The target, a putative ring-cleaving dioxygenase or one domain of it: MGKVLVPHFGVHLSAPEFAALKQRLNDQNISYVDEPYIRFKGSDFEQETFFIADPAGNILEIKTMKHPEKLFD

The starting antibody Fv: VH: QVQLLQSGAELVRPGASVTLSCKASGYTDTNQILHWVKQTPVRGLDWIGAFDFEDGLTASNQKVKGRAILTADKSSSTAYMELRSLTSEDSAVYYCTRSPRRHQFDVWGTGTTVTVSS VL: DVLMTQTPLSLPVSLGGQASISCRSSQSLQYSRGVNYLEWYLQKPGQSPKLLIYKASKRDSGVPDRFSGSGSGTDFTLKISRVETEDLGVYYCFQGYYSPYTFGGGTKLEIK

Folding the sequences together gives this model.
Amino acid sequence: MGKVLVPHFGVHLSAPEFAALKQRLNDQNISYVDEPYIRFKGSDFEQETFFIADPAGNILEIKTMKHPEKLFD
Amino acid sequence: QVQLLQSGAELVRPGASVTLSCKASGYTDTNQILHWVKQTPVRGLDWIGAFDFEDGLTASNQKVKGRAILTADKSSSTAYMELRSLTSEDSAVYYCTRSPRRHQFDVWGTGTTVTVSS
Amino acid sequence: DVLMTQTPLSLPVSLGGQASISCRSSQSLQYSRGVNYLEWYLQKPGQSPKLLIYKASKRDSGVPDRFSGSGSGTDFTLKISRVETEDLGVYYCFQGYYSPYTFGGGTKLEIK
């Protein structure tokens, strides 16, 4: 039996909020768990995402959608 | 120890529909994207689409738009692909595979053979 | 759609020899300097595909260092040194950047 750590959360940010967070992490020399990358480029669901650990060690997926209005279709 | 367990082989008539399932078992991370990939001897591997367990969004190859319906049951960690209006061109092995945070397709199912007989 | 062209289609090699497989994409797969969304998979006879290389040059866990990936933008290469019988199968390159995601046509590695 594997124990799944519950703390994986997806956090959707606006593009400006996403950029600001990236800037703050870089300014503070905080390492990513997974570096930024783009998914589904060229589609309505194009997104950029990265992963970080919070102080408690939980893994957070931080993402921004190029077309956030599509989340409500 | 993560496995993707796929449903068994299907023999179906042209024009019918089939639903394939893919269940994650063992230690799993529910914040992942589940993909479907078609394989034929002639064309090799073709990506069909993906279902994101985090937010329920899908992306799919336009070549199967409207015919491939991707869904999931998050509580059972099971993804589904319904293929509608089958033709002989849909005869193939269909894999599910996952993309975790660090890798694209790091775990693959064993495949489900679909045979569409005229 | 991004076209992924692999060469050669069939590649006979001697045991202990070196193999080199080319993959060319119709569009750049570079996200940023040093980051390319190009992967290599091996499908051994009767098995599901297995990840070898991601981000063009990074080996997946457990992949021997005789496998190496290189390239950027639109031109990528997988090299296999000291080929062993367990390396037989079909190698596919894959782009996971533009939707729809696409595979190369495959390269069959044969021991000769």
């Amino acid at each position: 039996m594997g124990k799944v750590l519950v703390p994986h959360f997806g956090v959707h940010l606006s593009a400006p909020e996403f950029a600001a967070l990236k800037q703050r992490l870089n300014d503070q020399n905080i390492s990513y768990v997974d570096e930024p990358y783009i998914r589904f480029k060229g589609s309505d669901f194009e997104q950029e995402t990265f992963f970080i650990a919070d102080p408690a060690g939980n893994i957070l997926e931080i993402k921004t959608m190029k077309h956030p209005e599509k989340l409500f279709d | 120890q993560v496995q993707l367990l796929q449903s068994g082989a299907e023999l179906v008539r042209p024009g019918a529909s089939v639903t394939l399932s893919c269940k994650a078992s063992g230690y799993t991370d529910t914040n992942q994207i589940l993909h479907w990939v078609k394989q034929t001897p002639v064309r090799g591997l073709d990506w069909i689409g993906a279902f994101d367990f985090e937010d329920g969004l899908t992306a799919s190859n336009q070549k199967v738009k409207g015919r491939a319906i991707l869904t999931a049951d998050k509580s059972s960690s099971t993804a589904y692909m319904e293929l509608r209006s089958l033709t002989s061109e849909d005869s193939a092995v269909y894999y599910c595979t996952r993309s975790p945070r660090r890798h694209q397709f790091d775990v693959w199912g064993t495949g489900t053979t679909v045979t569409v007989s005229s | 759609d991004v076209l992924m062209t692999q060469t050669p289609l069939s590649l006979p090699v001697s045991l202990g020899g070196q193999a080199s497989i080319s993959c060319r994409s119709s569009q750049s797969l570079q996200y940023s300097r040093g980051v390319n969304y190009l992967e290599w998979y091996l499908q051994k006879p009767g098995q599901s595909p297995k990840l070898l290389i991601y981000k063009a040059s990074k080996r997946d866990s457990g992949v021997p260092d005789r496998f190496s990936g290189s390239g950027s933008g639109t031109d990528f290469t997988l090299k296999i040194s000291r080929v062993e019988t367990e390396d037989l199968g079909v190698y596919y390159c894959f782009q996971g950047y533009y939707s729809p995601y696409t595979f190369g046509g495959g390269t069959k590695l044969e021991i000769k």

The site centers on the target's loops and strand from Tyr32 to Phe45, which mix aromatic and charged side chains, and extends onto neighboring strands and helices. Antibody residues are marked VH or VL and numbered sequentially along each chain; unmarked residues are the target's. All structures here are computed, and the outcomes are derived from them rather than measured.

## Mutant 1

The starting design, our current lead, has no reliable pose from which to read contacts. What happens with serine in place of VH Asp55 and arginine in place of both VL Tyr37 and VL Tyr101?

Prediction: The calculation is essentially indifferent, so the lead stands. VL Arg37 forms a salt bridge with Glu35 and a hydrogen bond to the Pro36 backbone, while the other new residues find no steady partner.

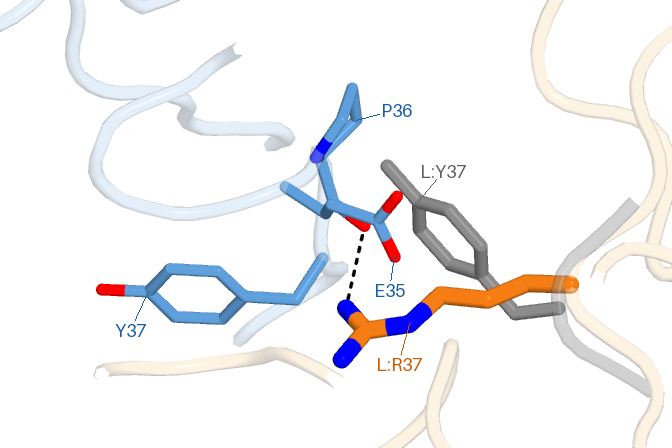
Arginine (orange) in place of VL Tyr37 (gray, overlaid on the new pose), near the target's Glu35, Pro36 and Tyr37 (blue). In every panel, a dashed line is a polar contact in that particular model; the text follows the consensus of the predictions, so the two can differ.

## Mutant 2

VH Tyr27, in CDR-H1, likewise has no known partner. What does valine do in its place?

Prediction: The edit is computed to be about neutral and is dropped. The pose remains too uncertain to interpret.

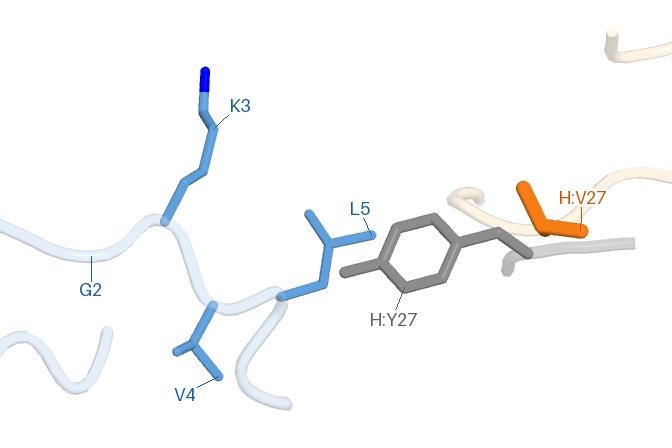
Valine in place of VH Tyr27, with target residues Gly2 to Leu5.

## Mutant 3

What about tyrosine in place of VL Lys55, a CDR-L2 residue whose contacts are also unresolved?

Prediction: The calculation shows no real preference, and lysine stays. The new ring makes no lasting contact.

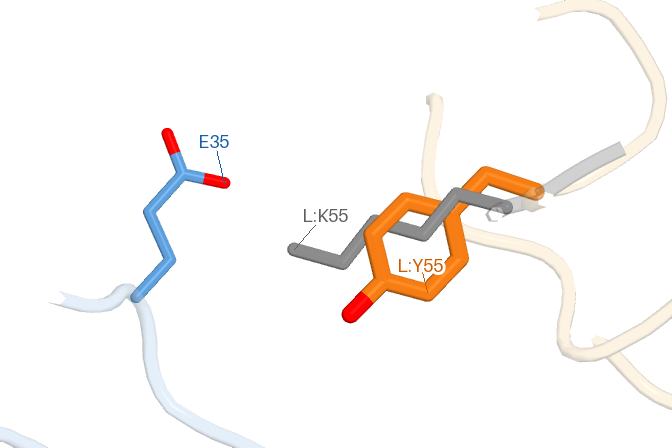
Tyrosine in place of VL Lys55, with the target's Glu35.

## Mutant 4

With the lead's pose still unsettled, how does it take histidine in place of VH Thr58 and glutamate in place of VL Tyr98?

Prediction: The pair is favored by the calculation and becomes the current lead. VH His58 grazes Phe45, and VL Glu98 brushes Lys41. A ring near a ring and an acid near a base are plausible matches, but such faint contacts explain little.

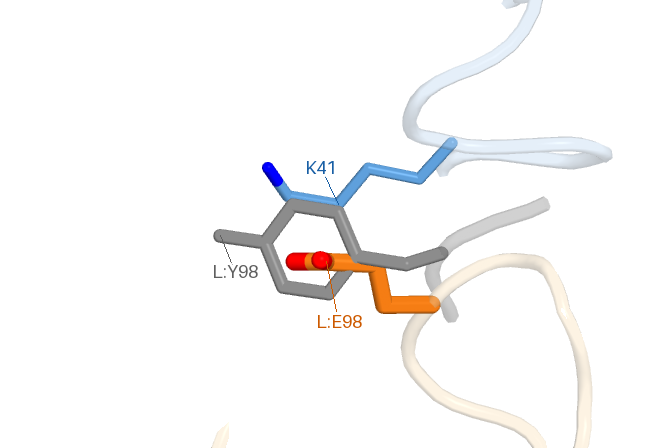
Glutamate in place of VL Tyr98, with the target's Lys41.

## Mutant 5

VL Ser99, in CDR-L3, rests against Phe40 and shares a backbone hydrogen bond with Lys41. What does threonine do in its place?

Prediction: This edit is computed to be strongly favorable and is carried forward. Threonine keeps both contacts and adds a hydrogen bond to the Lys41 backbone. Its branched side chain may hold the hydroxyl in position. Elsewhere, CDR-L1 gains packing on Tyr32 and Glu35.

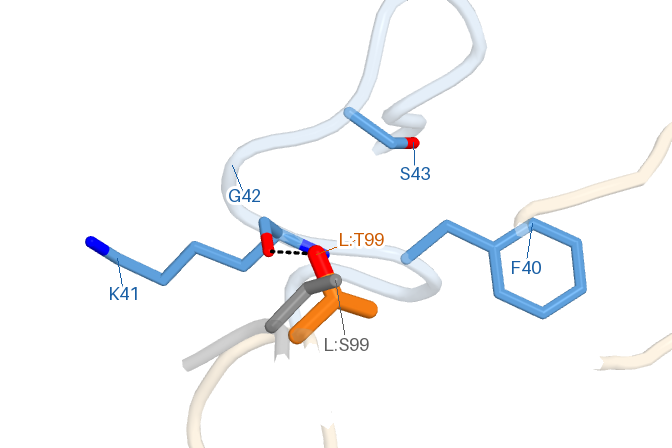
Threonine in place of VL Ser99, with target residues Phe40 to Ser43.

## Mutant 6

VH Glu54 pairs with Lys63 but lies near the like-charged Glu61. How does serine fare in its place?

Prediction: The computed result hardly moves, so glutamate stays. Serine hydrogen-bonds to Lys63. Relief from repulsion may offset the loss of this salt bridge and others at Asp34 and Lys41.

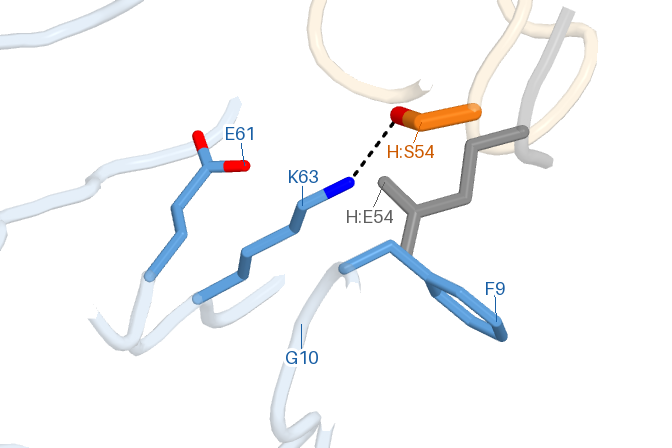
Serine in place of VH Glu54, with the target's Phe9, Gly10, Glu61 and Lys63.

## Mutant 7

In CDR-H3, VH Arg102 packs against Asp34, Tyr37 and Phe51, pairs with Asp34 and bonds to the Glu35 backbone. VH His103 hydrogen-bonds to Tyr37, while VL Tyr101 lies against Phe40 and bonds to its backbone. What follows from proline, arginine and leucine in their respective places?

Prediction: The calculation strongly disfavors the set, and the lead is unchanged. The pose moves, VH Pro102 only skims Asp34, and the other two lose steady contact. The blame cannot be divided among them.

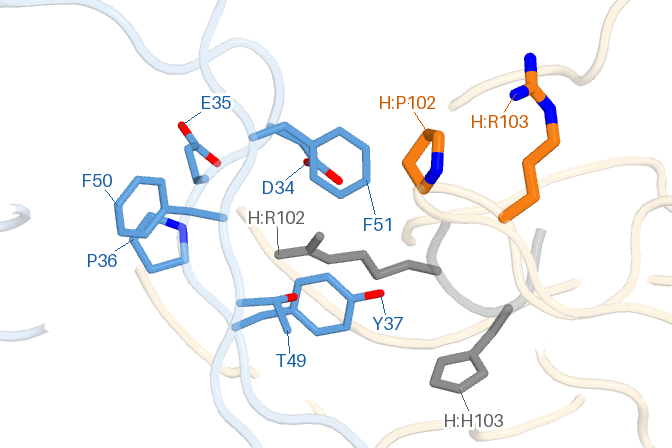
Proline and arginine in place of VH Arg102 and VH His103, with target residues including Asp34, Tyr37 and Phe51.

## Mutant 8

What if the only edit is lysine in place of VH Arg102, which spans Asp34, Glu35, Tyr37 and Phe51?

Prediction: Lysine is computed to be unfavorable and is set aside. It forms salt bridges with both Asp34 and Glu35 but no longer packs on Phe51. In this pose, arginine's flat guanidinium group probably offers something beyond charge.

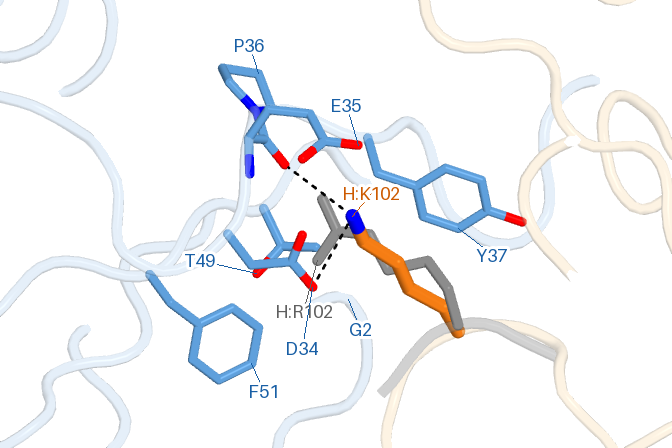
Lysine in place of VH Arg102, with target residues including Asp34, Glu35, Tyr37 and Phe51.

## Mutant 9

VL Arg33 lies against Tyr32 and Glu35, VL Thr99 holds Phe40 and Lys41, and VH Arg102 pairs with Asp34. What comes of serine, tyrosine and isoleucine in their respective places?

Prediction: The combination is heavily disfavored by the calculation and discarded. No reliable pose remains, perhaps because several footholds change at once.

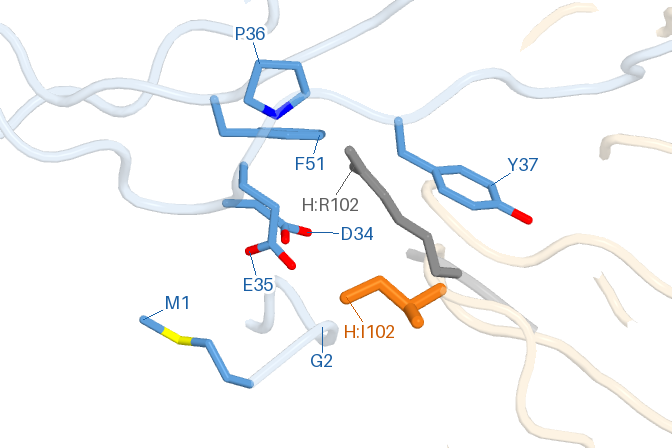
Isoleucine in place of VH Arg102, with target residues including Asp34, Tyr37 and Phe51.

## Mutant 10

VH His58 packs on Phe45, VH Arg102 pairs with Asp34, and VL Thr99 bonds to Lys41. How do leucine, serine and valine do in their respective places?

Prediction: Together they are computed to be very unfavorable, and the lead holds. VH Leu58 scarcely reaches Phe45, and VH Ser102 contacts Tyr37 but not Asp34. VL Val99 has threonine's shape without its hydroxyl and loses the extra bond to Lys41. Any of these could contribute.

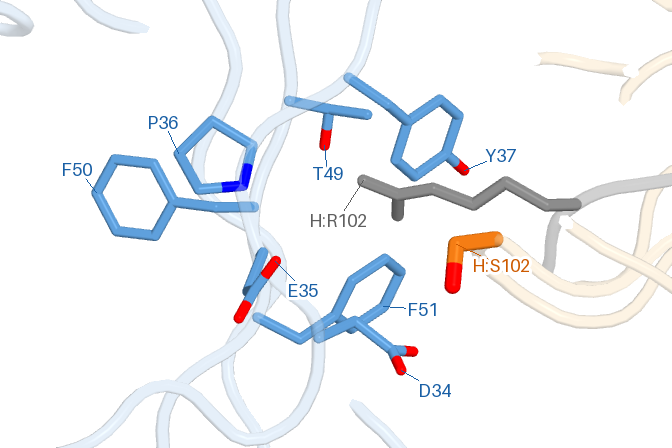
Serine in place of VH Arg102, with target residues including Asp34, Tyr37 and Phe51.

## Mutant 11

VH Asn31 and VH Phe53 have no steady partners, while VL Gly96 bonds to Tyr37 through its backbone. What happens with leucine, proline and isoleucine in their respective places?

Prediction: The calculation favors this mutant, making it the current lead. The edited positions gain no contacts, but VH Asp55 now pairs with Arg39, and VH Leu57 reaches Phe40 and Gln47. VH Glu54 leaves both Glu61 and Lys63. The benefit may be indirect, through loop shape.

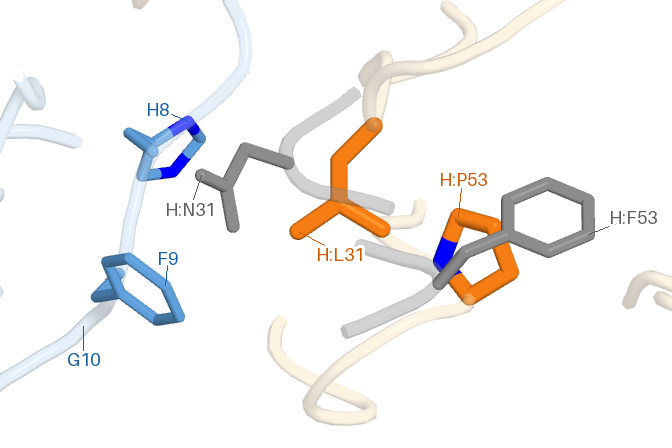
Leucine and proline in place of VH Asn31 and VH Phe53, with the target's His8, Phe9 and Gly10.

## Mutant 12

VH Leu57 packs on Phe40, Phe45, Gln47 and Met65. VH Ser99 has no steady partner, and VH Arg102 now adds bonds with Thr49 to its earlier contacts. What about alanine, glutamate and serine in their respective places?

Prediction: The set is computed to be favorable and becomes the current lead. In a shifted pose, VH Ala57 still meets both phenylalanines, and VH Glu99 takes over Arg39 from the CDR-H2 aspartates. VH Ser102 only grazes Asp34, which VH His103 now hydrogen-bonds. This rearrangement may be why arginine becomes dispensable, though no edit is tested alone.

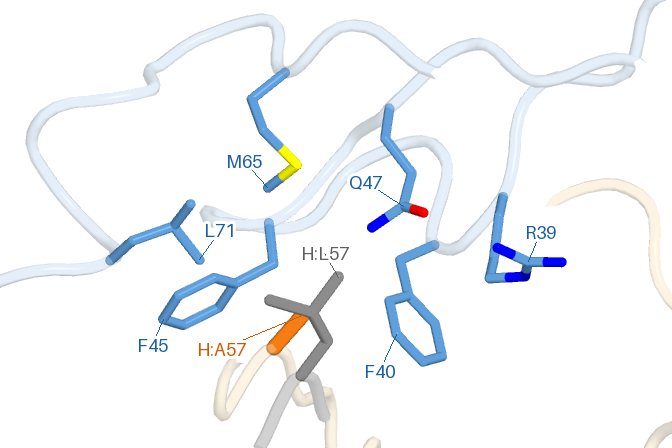
Alanine in place of VH Leu57, with target residues including Phe40, Phe45, Gln47 and Met65.

## Mutant 13

VH Leu31 makes no steady contact, VH His103 touches Asp34 and Tyr37, and VL Tyr101 packs and hydrogen-bonds at Phe40. How do phenylalanine, glutamate and tryptophan fare in their respective places?

Prediction: They are strongly disfavored by the calculation and not kept. The pose shifts, and VH Glu103 pairs with Arg39 but sits near the like-charged Asp34. VL Trp101 packs on Phe40 without the hydrogen bond, while VH Phe31 stays unengaged. Repulsion and the lost bond are both plausible costs.

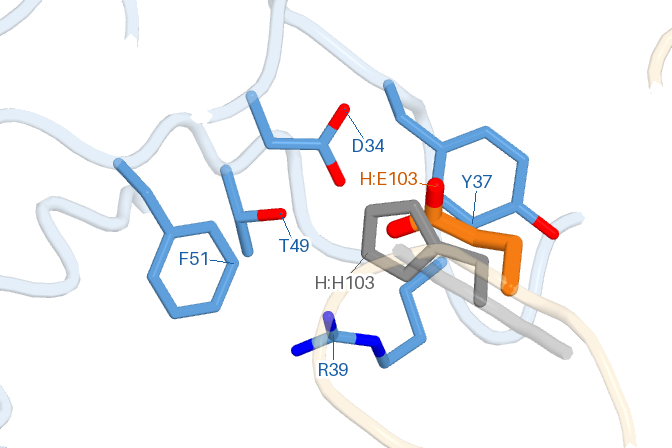
Glutamate in place of VH His103, with target residues including Asp34, Tyr37 and Arg39.

## Mutant 14

VH Leu31 lacks a partner, VL Val35 rests on Glu35, and VL Tyr101 holds Phe40. What results from isoleucine in place of the first two and phenylalanine in place of the third?

Prediction: The computed outcome is sharply unfavorable, leaving the lead intact. The isoleucines behave like their predecessors, but VL Phe101 leaves Phe40 and merely brushes Tyr37. The missing hydroxyl is a likely cause, although CDR-L1 also loses contacts.

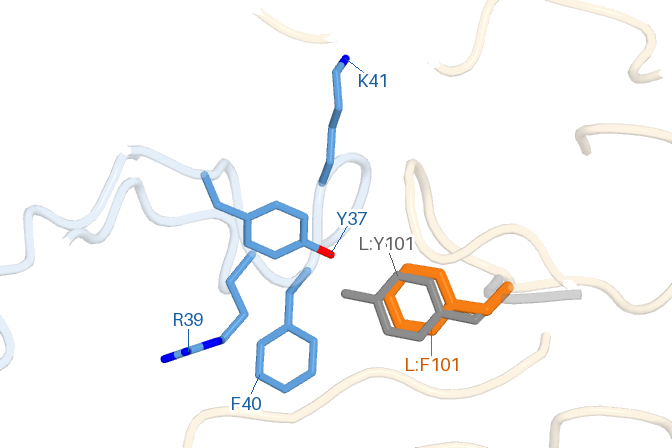
Phenylalanine in place of VL Tyr101, with the target's Tyr37, Arg39, Phe40 and Lys41.

## Mutant 15

VH Ala50 and VH Ala59 both pack on Phe40. What happens with tyrosine and phenylalanine in their respective places?

Prediction: The calculation strongly disfavors the pair, and the alanines stay. VH Tyr50 still meets Phe40, but the pose moves, VH Phe59 lies against Ser43, and VH Ala57 loses Phe40. The space seems too tight for both rings.

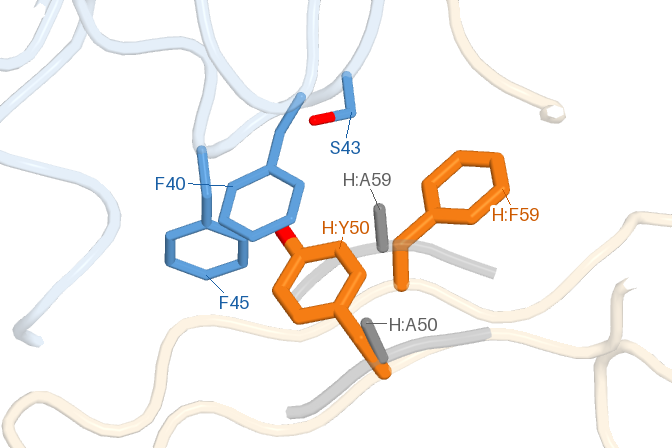
Tyrosine and phenylalanine in place of VH Ala50 and VH Ala59, with the target's Phe40, Ser43 and Phe45.

The best design overall is mutant 12, which also carries the edits of mutants 4, 5 and 11. The calculation strongly favors it over the start and models its interface with confidence.

Its sequence: VH: QVQLLQSGAELVRPGASVTLSCKASGYTDTLQILHWVKQTPVRGLDWIGAFDPEDGAHASNQKVKGRAILTADKSSSTAYMELRSLTSEDSAVYYCTREPRSHQFDVWGTGTTVTVSS VL: DVLMTQTPLSLPVSLGGQASISCRSSQSLQYSRGVNYLEWYLQKPGQSPKLLIYKASKRDSGVPDRFSGSGSGTDFTLKISRVETEDLGVYYCFQIYETPYTFGGGTKLEIK

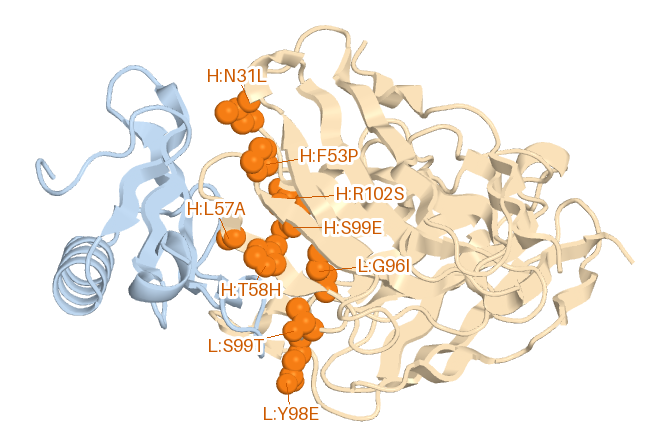
The whole final complex, with the target pale blue, the antibody pale orange and side chains that differ from the start as orange spheres.

The predictions favor a close fit around Phe40 and Lys41. Small side chains at VH 50, 57 and 59 accommodate Phe40, with VH His58 against neighboring Phe45. Hydroxyls at VL Thr99 and VL Tyr101 bond to the target's backbone. Threonine is the only gain isolated by a single edit, and every combination replacing VL Tyr101 in a settled pose is disfavored.

Around this core, the models favor complementary charges: VH Glu99 for Arg39, VH Asp52 and VH Asp55 for Lys63, and VL Lys55 for Asp34 and Glu35. VH His103 supplies a hydrogen bond to Asp34, VL Tyr31 packs along Pro36 to Ile38, and VH Arg101 lies against Val33, Phe51 and Ile59.

The predictions argue against crowding Phe40 with rings, removing those hydroxyls or placing an acid beside Asp34, though much of that evidence comes from combined edits. An added salt bridge is no guarantee of a computed gain, and the best residue at VH 102 appears to depend on its neighbors and the pose.